Biochemist: Which surface does this minibinder cover on its target, a retrotransposon gag domain-containing protein from grasses?

The target sequence is: MPPKRSQTQPTGENQLLAAMKAMQAELRSLRQSRAAQGTTSAAQGATGQGAHGAGQDGQGANARVSGVSLIQWIGMKLDSFDGSGTPVEAADWLSYVEDKMEVFDVLTPDRFRYGTQLLKGEAQIWWKGVQSAHTAAHGPFSWPEFVRQFERRFYPATFLDRMKIDLNNYTQEKKSVAEYEVGFNQIVRFVPHVARDEVEKGRQFRQGLKPSIRHVLGAFPVGGFSHHGGAGFGS

The 71-residue starting binder is: MKKKLGYFSFQRETYKFIDKNEELYKKNPEEFFPKFFDFIEEYINMLKNLGQEEGLKGVQKYLKHLGIPPQ

Here is the predicted structure of the unmutated complex.
């Protein structure tokens, strides 16, 4: 098939592209030399990774049969949620609980009961009201159903609308990229259609970067990045 | 929500690299770009050593969007 290489590049970009290609070839030659020299040091540099390489398979296969008991869960003295405070504080508590469920391998069927056990005060009263309005025709709640009800109660529409605006206006300014990312994550978690879409999240993240970083990214030959917001390099 | 190595995490590290080396880019791009491609290669090798095949696909997808040939 003929390559569809009809992309045209400005003259200055052509010079940069040529320089990058020449440098890339030079880097490949240096990598061949380093690989030849680094054979003995590579064996030394691989410390600790094998034993702690998570991503394999079901780790702790024998331990997952029973899961964490309710008595063990209560004994952890985890933070309760009383329903007072800001939407951010509510979201932080929810994330805290979900993180603990992951860390301690709480089995999926137990998560609803374990999580709702931490509700106190106004939150407990609210949840009892939700349960009493939910008749037997629906069956028992799951944790995802609780999370949906929780978000409906504790993230008002005006707050969520503000978060969408804040996300679109969020910029790096004087922050490091790491600081910028922390603030970005604090906003994007309230904008699910972006948070769930890695390509759109990448586009939104790039949009707020300082101009000097975006200028370097524009030095490569794919000016105008030819796709919807999911790939958003120049949008 | 688990973070995956690959498409977004590579972009983030790329932005950190560029930010950290901004002065070099402004004053001497001919020295900057070899360091940038070395960073890319090191990241790719890390993913290969970790067996992160989906992550490698994400990095290569991002590099293709940037116009950087996979070599």
């Amino acid at each position: 098939m003929p390559p569809k290489r009809s992309q045209t590049q400005p003259t200055g970009e052509n010079q940069l592209l040529a320089a990058m290609k020449a440098m890339q070839a030079e880097l490949r030659s240096l990598r061949q030399s380093r690989a030849a020299q680094g054979t003995t040091s590579a064996a030394q540099g691989a410390t600790g990774q094998g034993a702690h390489g998570a991503g394999q398979d079901g780790q702790g296969a024998n331990a997952r049969v029973s899961g964490v008991s309710l008595i063990q869960w209560i004994g952890m003295k985890l933070d309760s949620f009383d329903g007072s405070g800001t939407p951010v504080e509510a979201a932080d508590w929810l994330s805290y609980v979900e993180d603990k469920m992951e860390v301690f391998d709480v089995l999926t069927p137990d998560r609803f009961r374990y999580g709702t056990q931490l509700l106190k005060g106004e939150a407990q009263i609210w949840w009892k009201g939700v349960q009493s309005a939910h008749t037997a025709a629906h069956g028992p709640f799951s944790w995802p159903e609780f999370v949906r009800q929780f978000e409906r109660r504790f993230y008002p529409a005006t707050f969520l609308d503000r978060m969408k605006i804040d996300l679109n206006n969020y910029t790096q300014e004087k922050k490091s990229v790491a600081e910028y990312e922390v603030g970005f994550n604090q906003i994007v978690r309230f904008v699910p259609h972006v948070a769930r879409d890695e390509v759109e999240k990448g586009r939104q993240f790039r949009q707020g970067l300082k101009p000097s970083i975006r200028h370097v990214l524009g030095a490569f030959p794919v000016g105008g990045f030819s796709h919807h917001g999911g790939a958003g390099f120049g949008s | 929500m688990k973070k995956k190595l690959g498409y977004f995490s590579f972009q983030r590290e790329t932005y950190k690299f560029i930010d950290k080396n901004e002065e070099l880019y402004k004053k001497n791009p001919e020295e900057f770009f070899p360091k940038f491609f070395d960073f890319i290669e090191e990241y790719i090798n890390m993913l290969k050593n970790l067996g992160q095949e989906e992550g490698l696909k994400g990095v290569q997808k991002y590099l293709k969007h940037l116009g950087i040939p996979p070599q």

Structural biologist: It covers a mostly helical surface, where the target's hydrophobic Val177, Phe205, Ile213, Val216, Leu217 and Phe220 lie alongside charged Glu181 and Lys210. All structures and outcomes here are computed, not measured: each complex is predicted, then judged at its interface. Each step is compared with the template, the best design so far.

Biochemist: What does D19E do in the binder's first helix?

Structural biologist: Computed binding goes up, and this becomes the template. Asp19 touches the target's Val177 and Ile213 and forms a salt bridge with Lys210. In a shifted pose, Glu19 rests against Ser176 and Val177, hydrogen-bonding to Gln172 and the Val177 backbone. Its extra methylene probably brings those partners within reach.

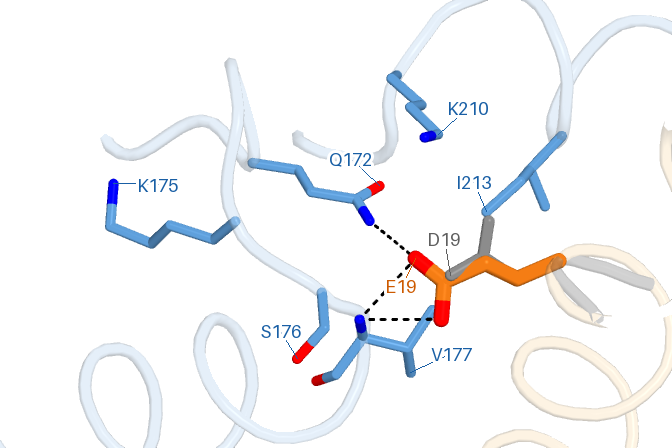
D19E, with the old binder overlaid on the new pose, shows the old side chain gray, the new orange, and target residues including Gln172, Val177 and Lys210 blue. Only one of the repeated predictions is pictured each time, with dashes for its possible hydrogen bonds; the text follows the consensus of the predictions, so the two can differ.

Biochemist: And D38E, in the second helix?

Structural biologist: Predicted binding is essentially unchanged, so the template stays. Asp38 only grazes the target's Gln15, and Glu38 finds no lasting partner.

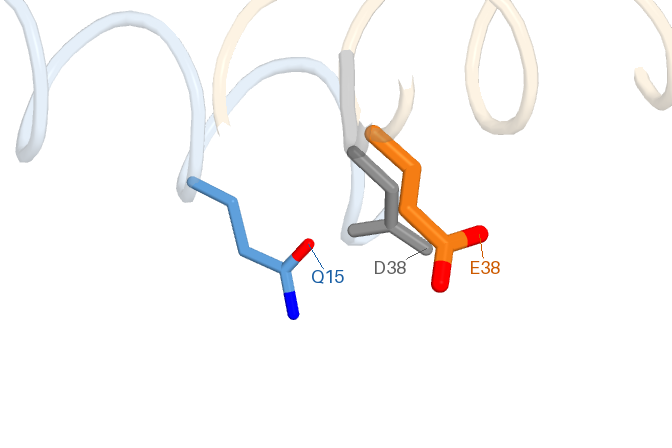
D38E beside target Gln15.

Biochemist: What about Q11W in the first helix, with I68F in the tail loop?

Structural biologist: The pair scores below the template. Gln11 hardly reaches the target's Gly202, whereas Trp11 meets Arg206 and Leu217. Ile68 contacts the target's Leu16, Met20 and Phe220, which Phe68 exchanges for Met23. The added bulk may explain why the pose shifts, but neither change can be blamed alone.

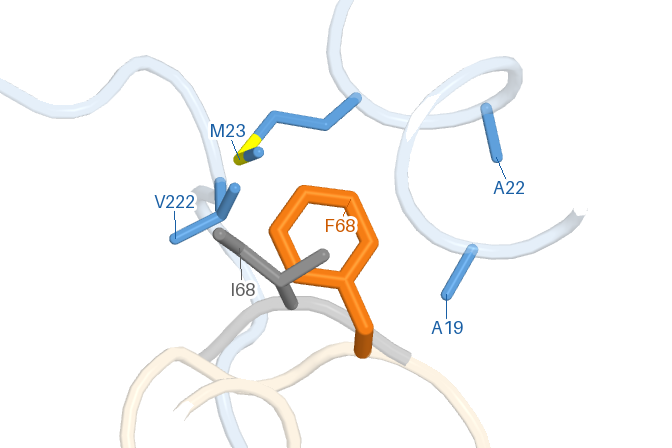
I68F near target Ala19 and Met23, with the old binder overlaid on the new pose.

Biochemist: How does L63M fare in the third helix?

Structural biologist: It scores about level and is not kept. Leu63 touches the target's Met20, while Met63 touches Leu16, apparently an even trade of hydrophobic contacts.

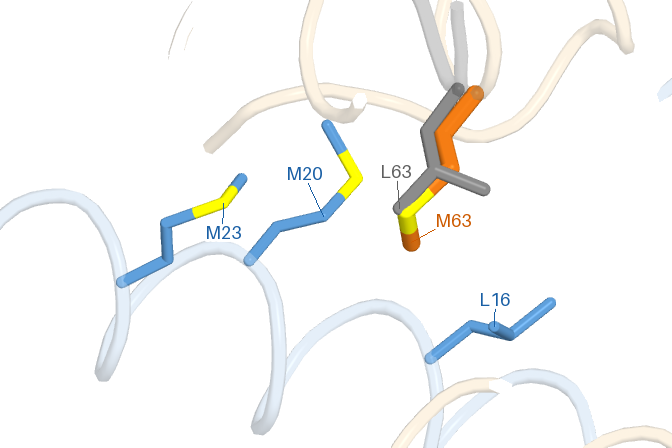
L63M among target Leu16, Met20 and Met23.

Biochemist: What happens with E19I?

Structural biologist: Computed binding goes down sharply, and the binder can no longer be placed reliably. Isoleucine's side chain cannot make Glu19's hydrogen bonds to the target's Gln172 and Val177 backbone, which is a likely cause.

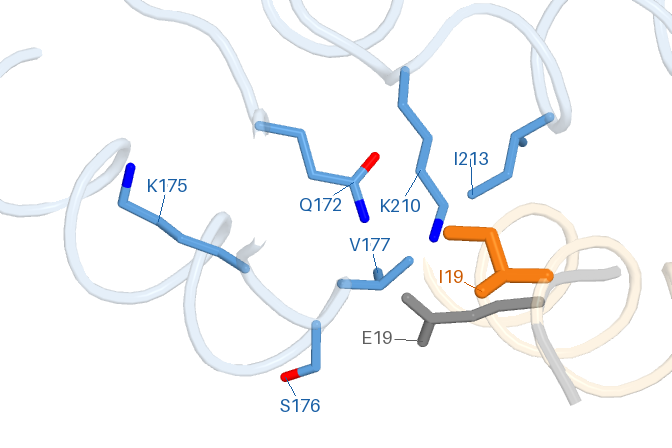
E19I, overlaid on the earlier pose, near target Gln172 and Val177.

Biochemist: And F33D, in the second helix?

Structural biologist: The modelled interface deteriorates badly. Phe33 lies against the target's Phe220, and a small, charged aspartate is presumably a poor partner for that ring. The variant's pose is too uncertain to assign contacts.

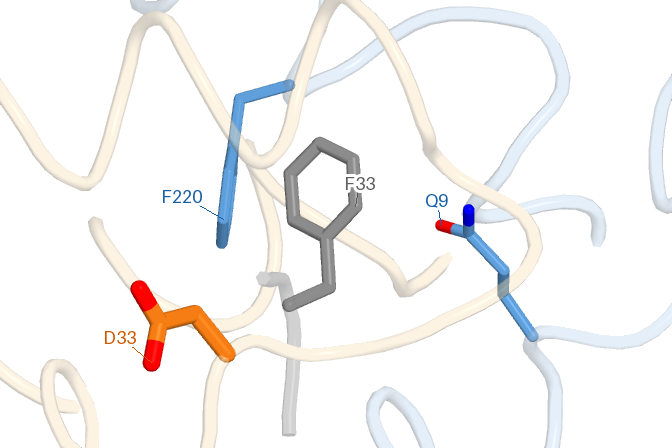
F33D, overlaid on the earlier pose, near target Gln9 and Phe220.

Biochemist: What does Q60M do in the third helix?

Structural biologist: Computed binding holds about steady, and Gln60 stays. Glutamine contacts the target's Met23 and Leu27; methionine meets Ala19, Met20 and Met23 as the pose shifts. Losses elsewhere, including binder Glu53 against target Leu30, may offset any gain.

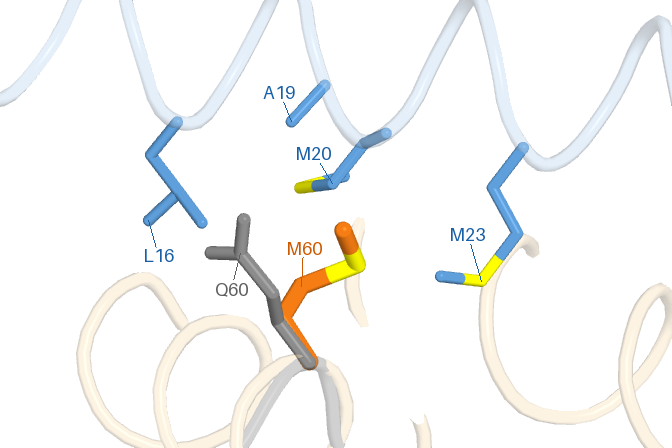
Q60M near target Ala19, Met20 and Met23, with the old binder overlaid on the new pose.

Biochemist: How about F32D, in the second helix?

Structural biologist: It is predicted to impair binding severely, and no dependable pose emerges. Phe32 covers the target's Val216, so aspartate would likely put a charge against a nonpolar side chain.

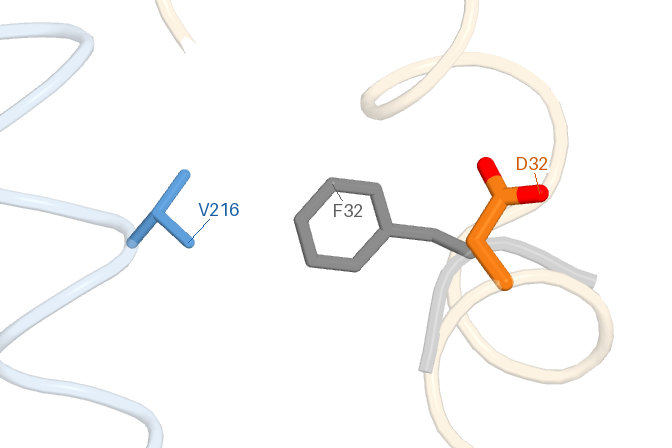
F32D, overlaid on the earlier pose, beside target Val216.

Biochemist: Suppose a step combines M1N, at the binder's N-terminus, with E19L?

Structural biologist: Predicted binding is greatly reduced, and the binder's placement is unclear. Met1 only brushes the target's Glu102, while leucine removes Glu19's hydrogen-bonding group. E19I makes position 19 the likelier cause, though this step cannot separate the two.

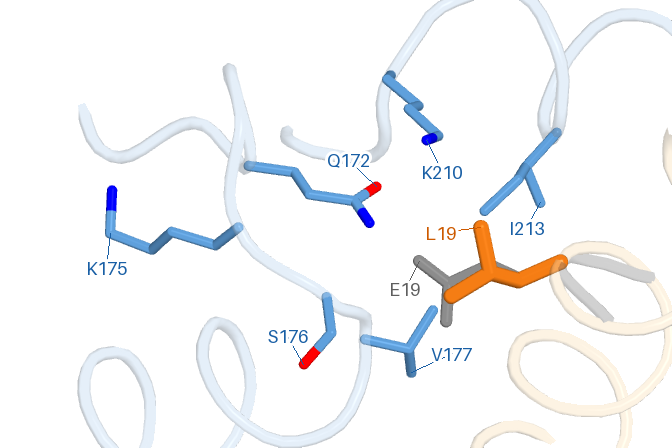
E19L, overlaid on the earlier pose, near target Gln172 and Ser176.

Biochemist: What about Y15W in the first helix, with P69I in the tail?

Structural biologist: The modelled interface improves, and both changes enter the template. Tyr15 sits among the target's Val177, Phe205, Leu209, Ile213 and Leu217; the larger Trp15 keeps these neighbours and adds Arg206 and Arg214. Pro69 skims the target's Leu17 and Met20, whereas Ile69 settles against Met23. Fuller packing may help, but the pose also moves, and neither change is isolated.

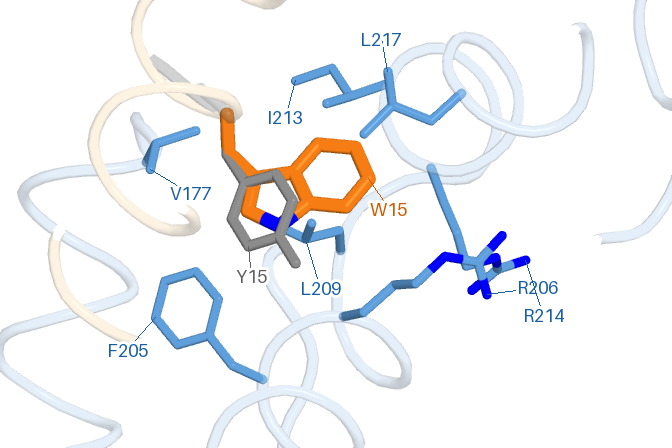
Y15W among target Phe205, Arg206 and Arg214, with the old binder overlaid on the new pose.

Biochemist: And F36G, in the second helix?

Structural biologist: That scores far below the template, with no trustworthy pose. Phe36 presses against the target's Leu217 and Phe220. Glycine removes the ring and may also destabilize the helix.

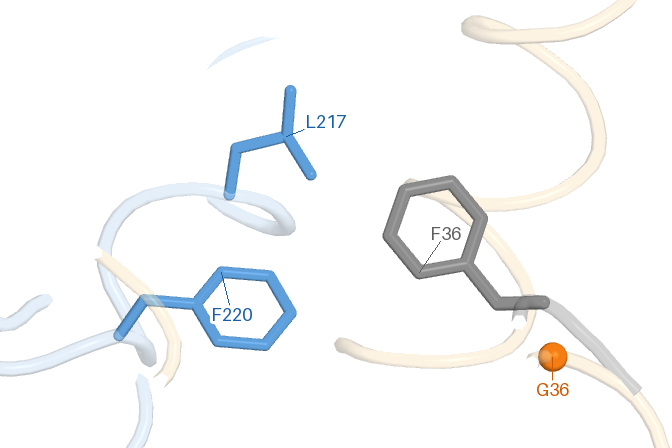
F36G, overlaid on the earlier pose, near target Leu217 and Phe220.

Biochemist: What does E19V give?

Structural biologist: Computed binding goes down steeply, leaving the pose unresolved. Glu19 by now touches the target's Ile213 as well as making its hydrogen bonds. Valine, like isoleucine and leucine, offers only hydrocarbon, suggesting that packing alone is insufficient here.

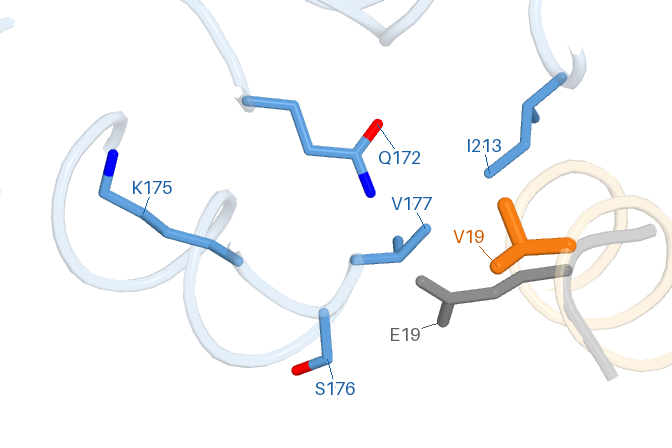
E19V, overlaid on the earlier pose, near target Gln172, Val177 and Ile213.

Biochemist: How does F8M fare in the first helix?

Structural biologist: Predicted binding is much reduced. Phe8 lies against the target's Lys201, Gly202 and Phe205, with a backbone hydrogen bond to Glu198. Met8 touches just Glu198 and Lys201. The pose shifts, and binder Trp15 loses target Arg206 and Ile213, so the Phe8 ring may help seat the whole helix.

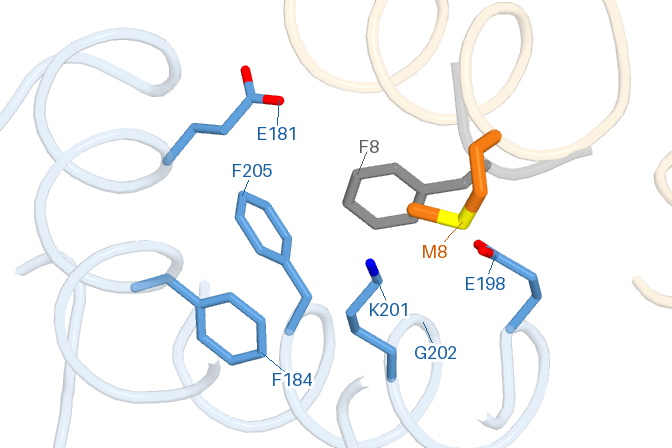
F8M among target Glu198, Lys201, Gly202 and Phe205.

Biochemist: And R12V, one turn along?

Structural biologist: Predicted binding is improved, and Val12 joins the template. Arg12 forms a salt bridge with the target's Glu181. Valine gives that up but still touches Glu181 and gains Phe205, while a shift in pose brings binder Phe8 against target Phe184. The added hydrophobic packing seems to outweigh the lost charge pair.

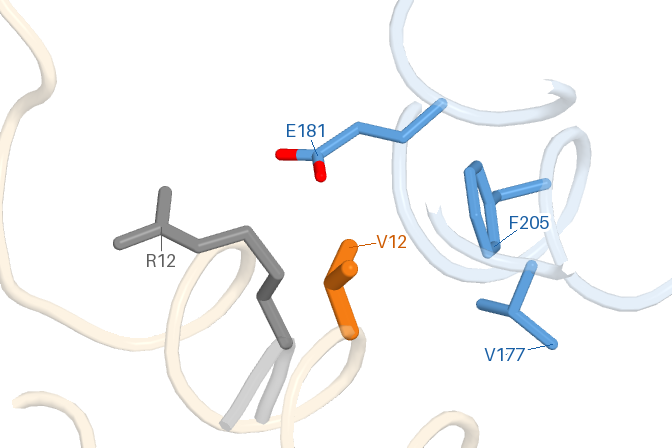
R12V near target Val177, Glu181 and Phe205.

Biochemist: What about W15F together with I69Y?

Structural biologist: Computed binding is about the same, so the template stands. Phe15 keeps Trp15's target contacts except Arg214. Ile69, now against the target's Met20, gives way to a tyrosine that also reaches Met23 and Gln24. Binder Gln11 gains hydrogen bonds while Glu19 loses its bond to target Gln172, so gains and losses may cancel.

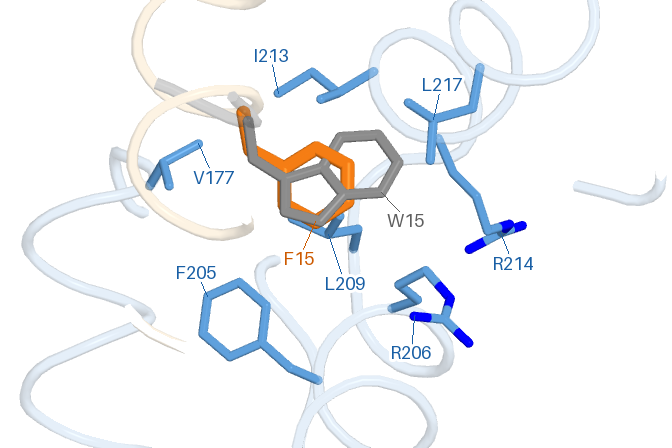
W15F among target Phe205, Ile213, Arg214 and Leu217.

Biochemist: Which design ranks highest overall?

Structural biologist: The one carrying R12V, Y15W, D19E and P69I. It scores far above the start, and its interface is predicted with confidence.

Its sequence is: MKKKLGYFSFQVETWKFIEKNEELYKKNPEEFFPKFFDFIEEYINMLKNLGQEEGLKGVQKYLKHLGIIPQ

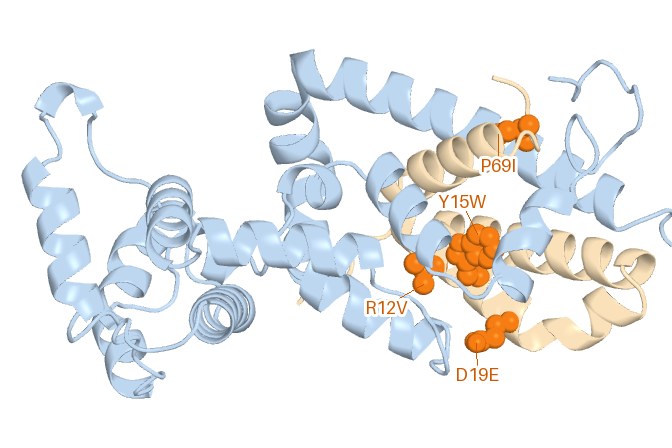
The whole final complex, with the target pale blue, the binder pale orange, and side chains that differ from the start as orange spheres.

Biochemist: So what does this target want from a binder?

Structural biologist: On the binder's first helix, the predictions favor phenylalanine at 8, compact valine at 12 and an aromatic ring at 15, all gathered around the target's Phe205. At binder position 19 they favor glutamate, which reaches the target's Gln172 and Val177 backbone. On the second helix, they favor keeping Phe32, Phe33 and Phe36 over the target's Val216, Leu217 and Phe220.

Binder positions 38, 60 and 63 tolerate the changes tried, while the tail's contribution remains unclear. The predictions argue against aliphatic residues at 19, methionine at 8, aspartate at 32 or 33, and glycine at 36.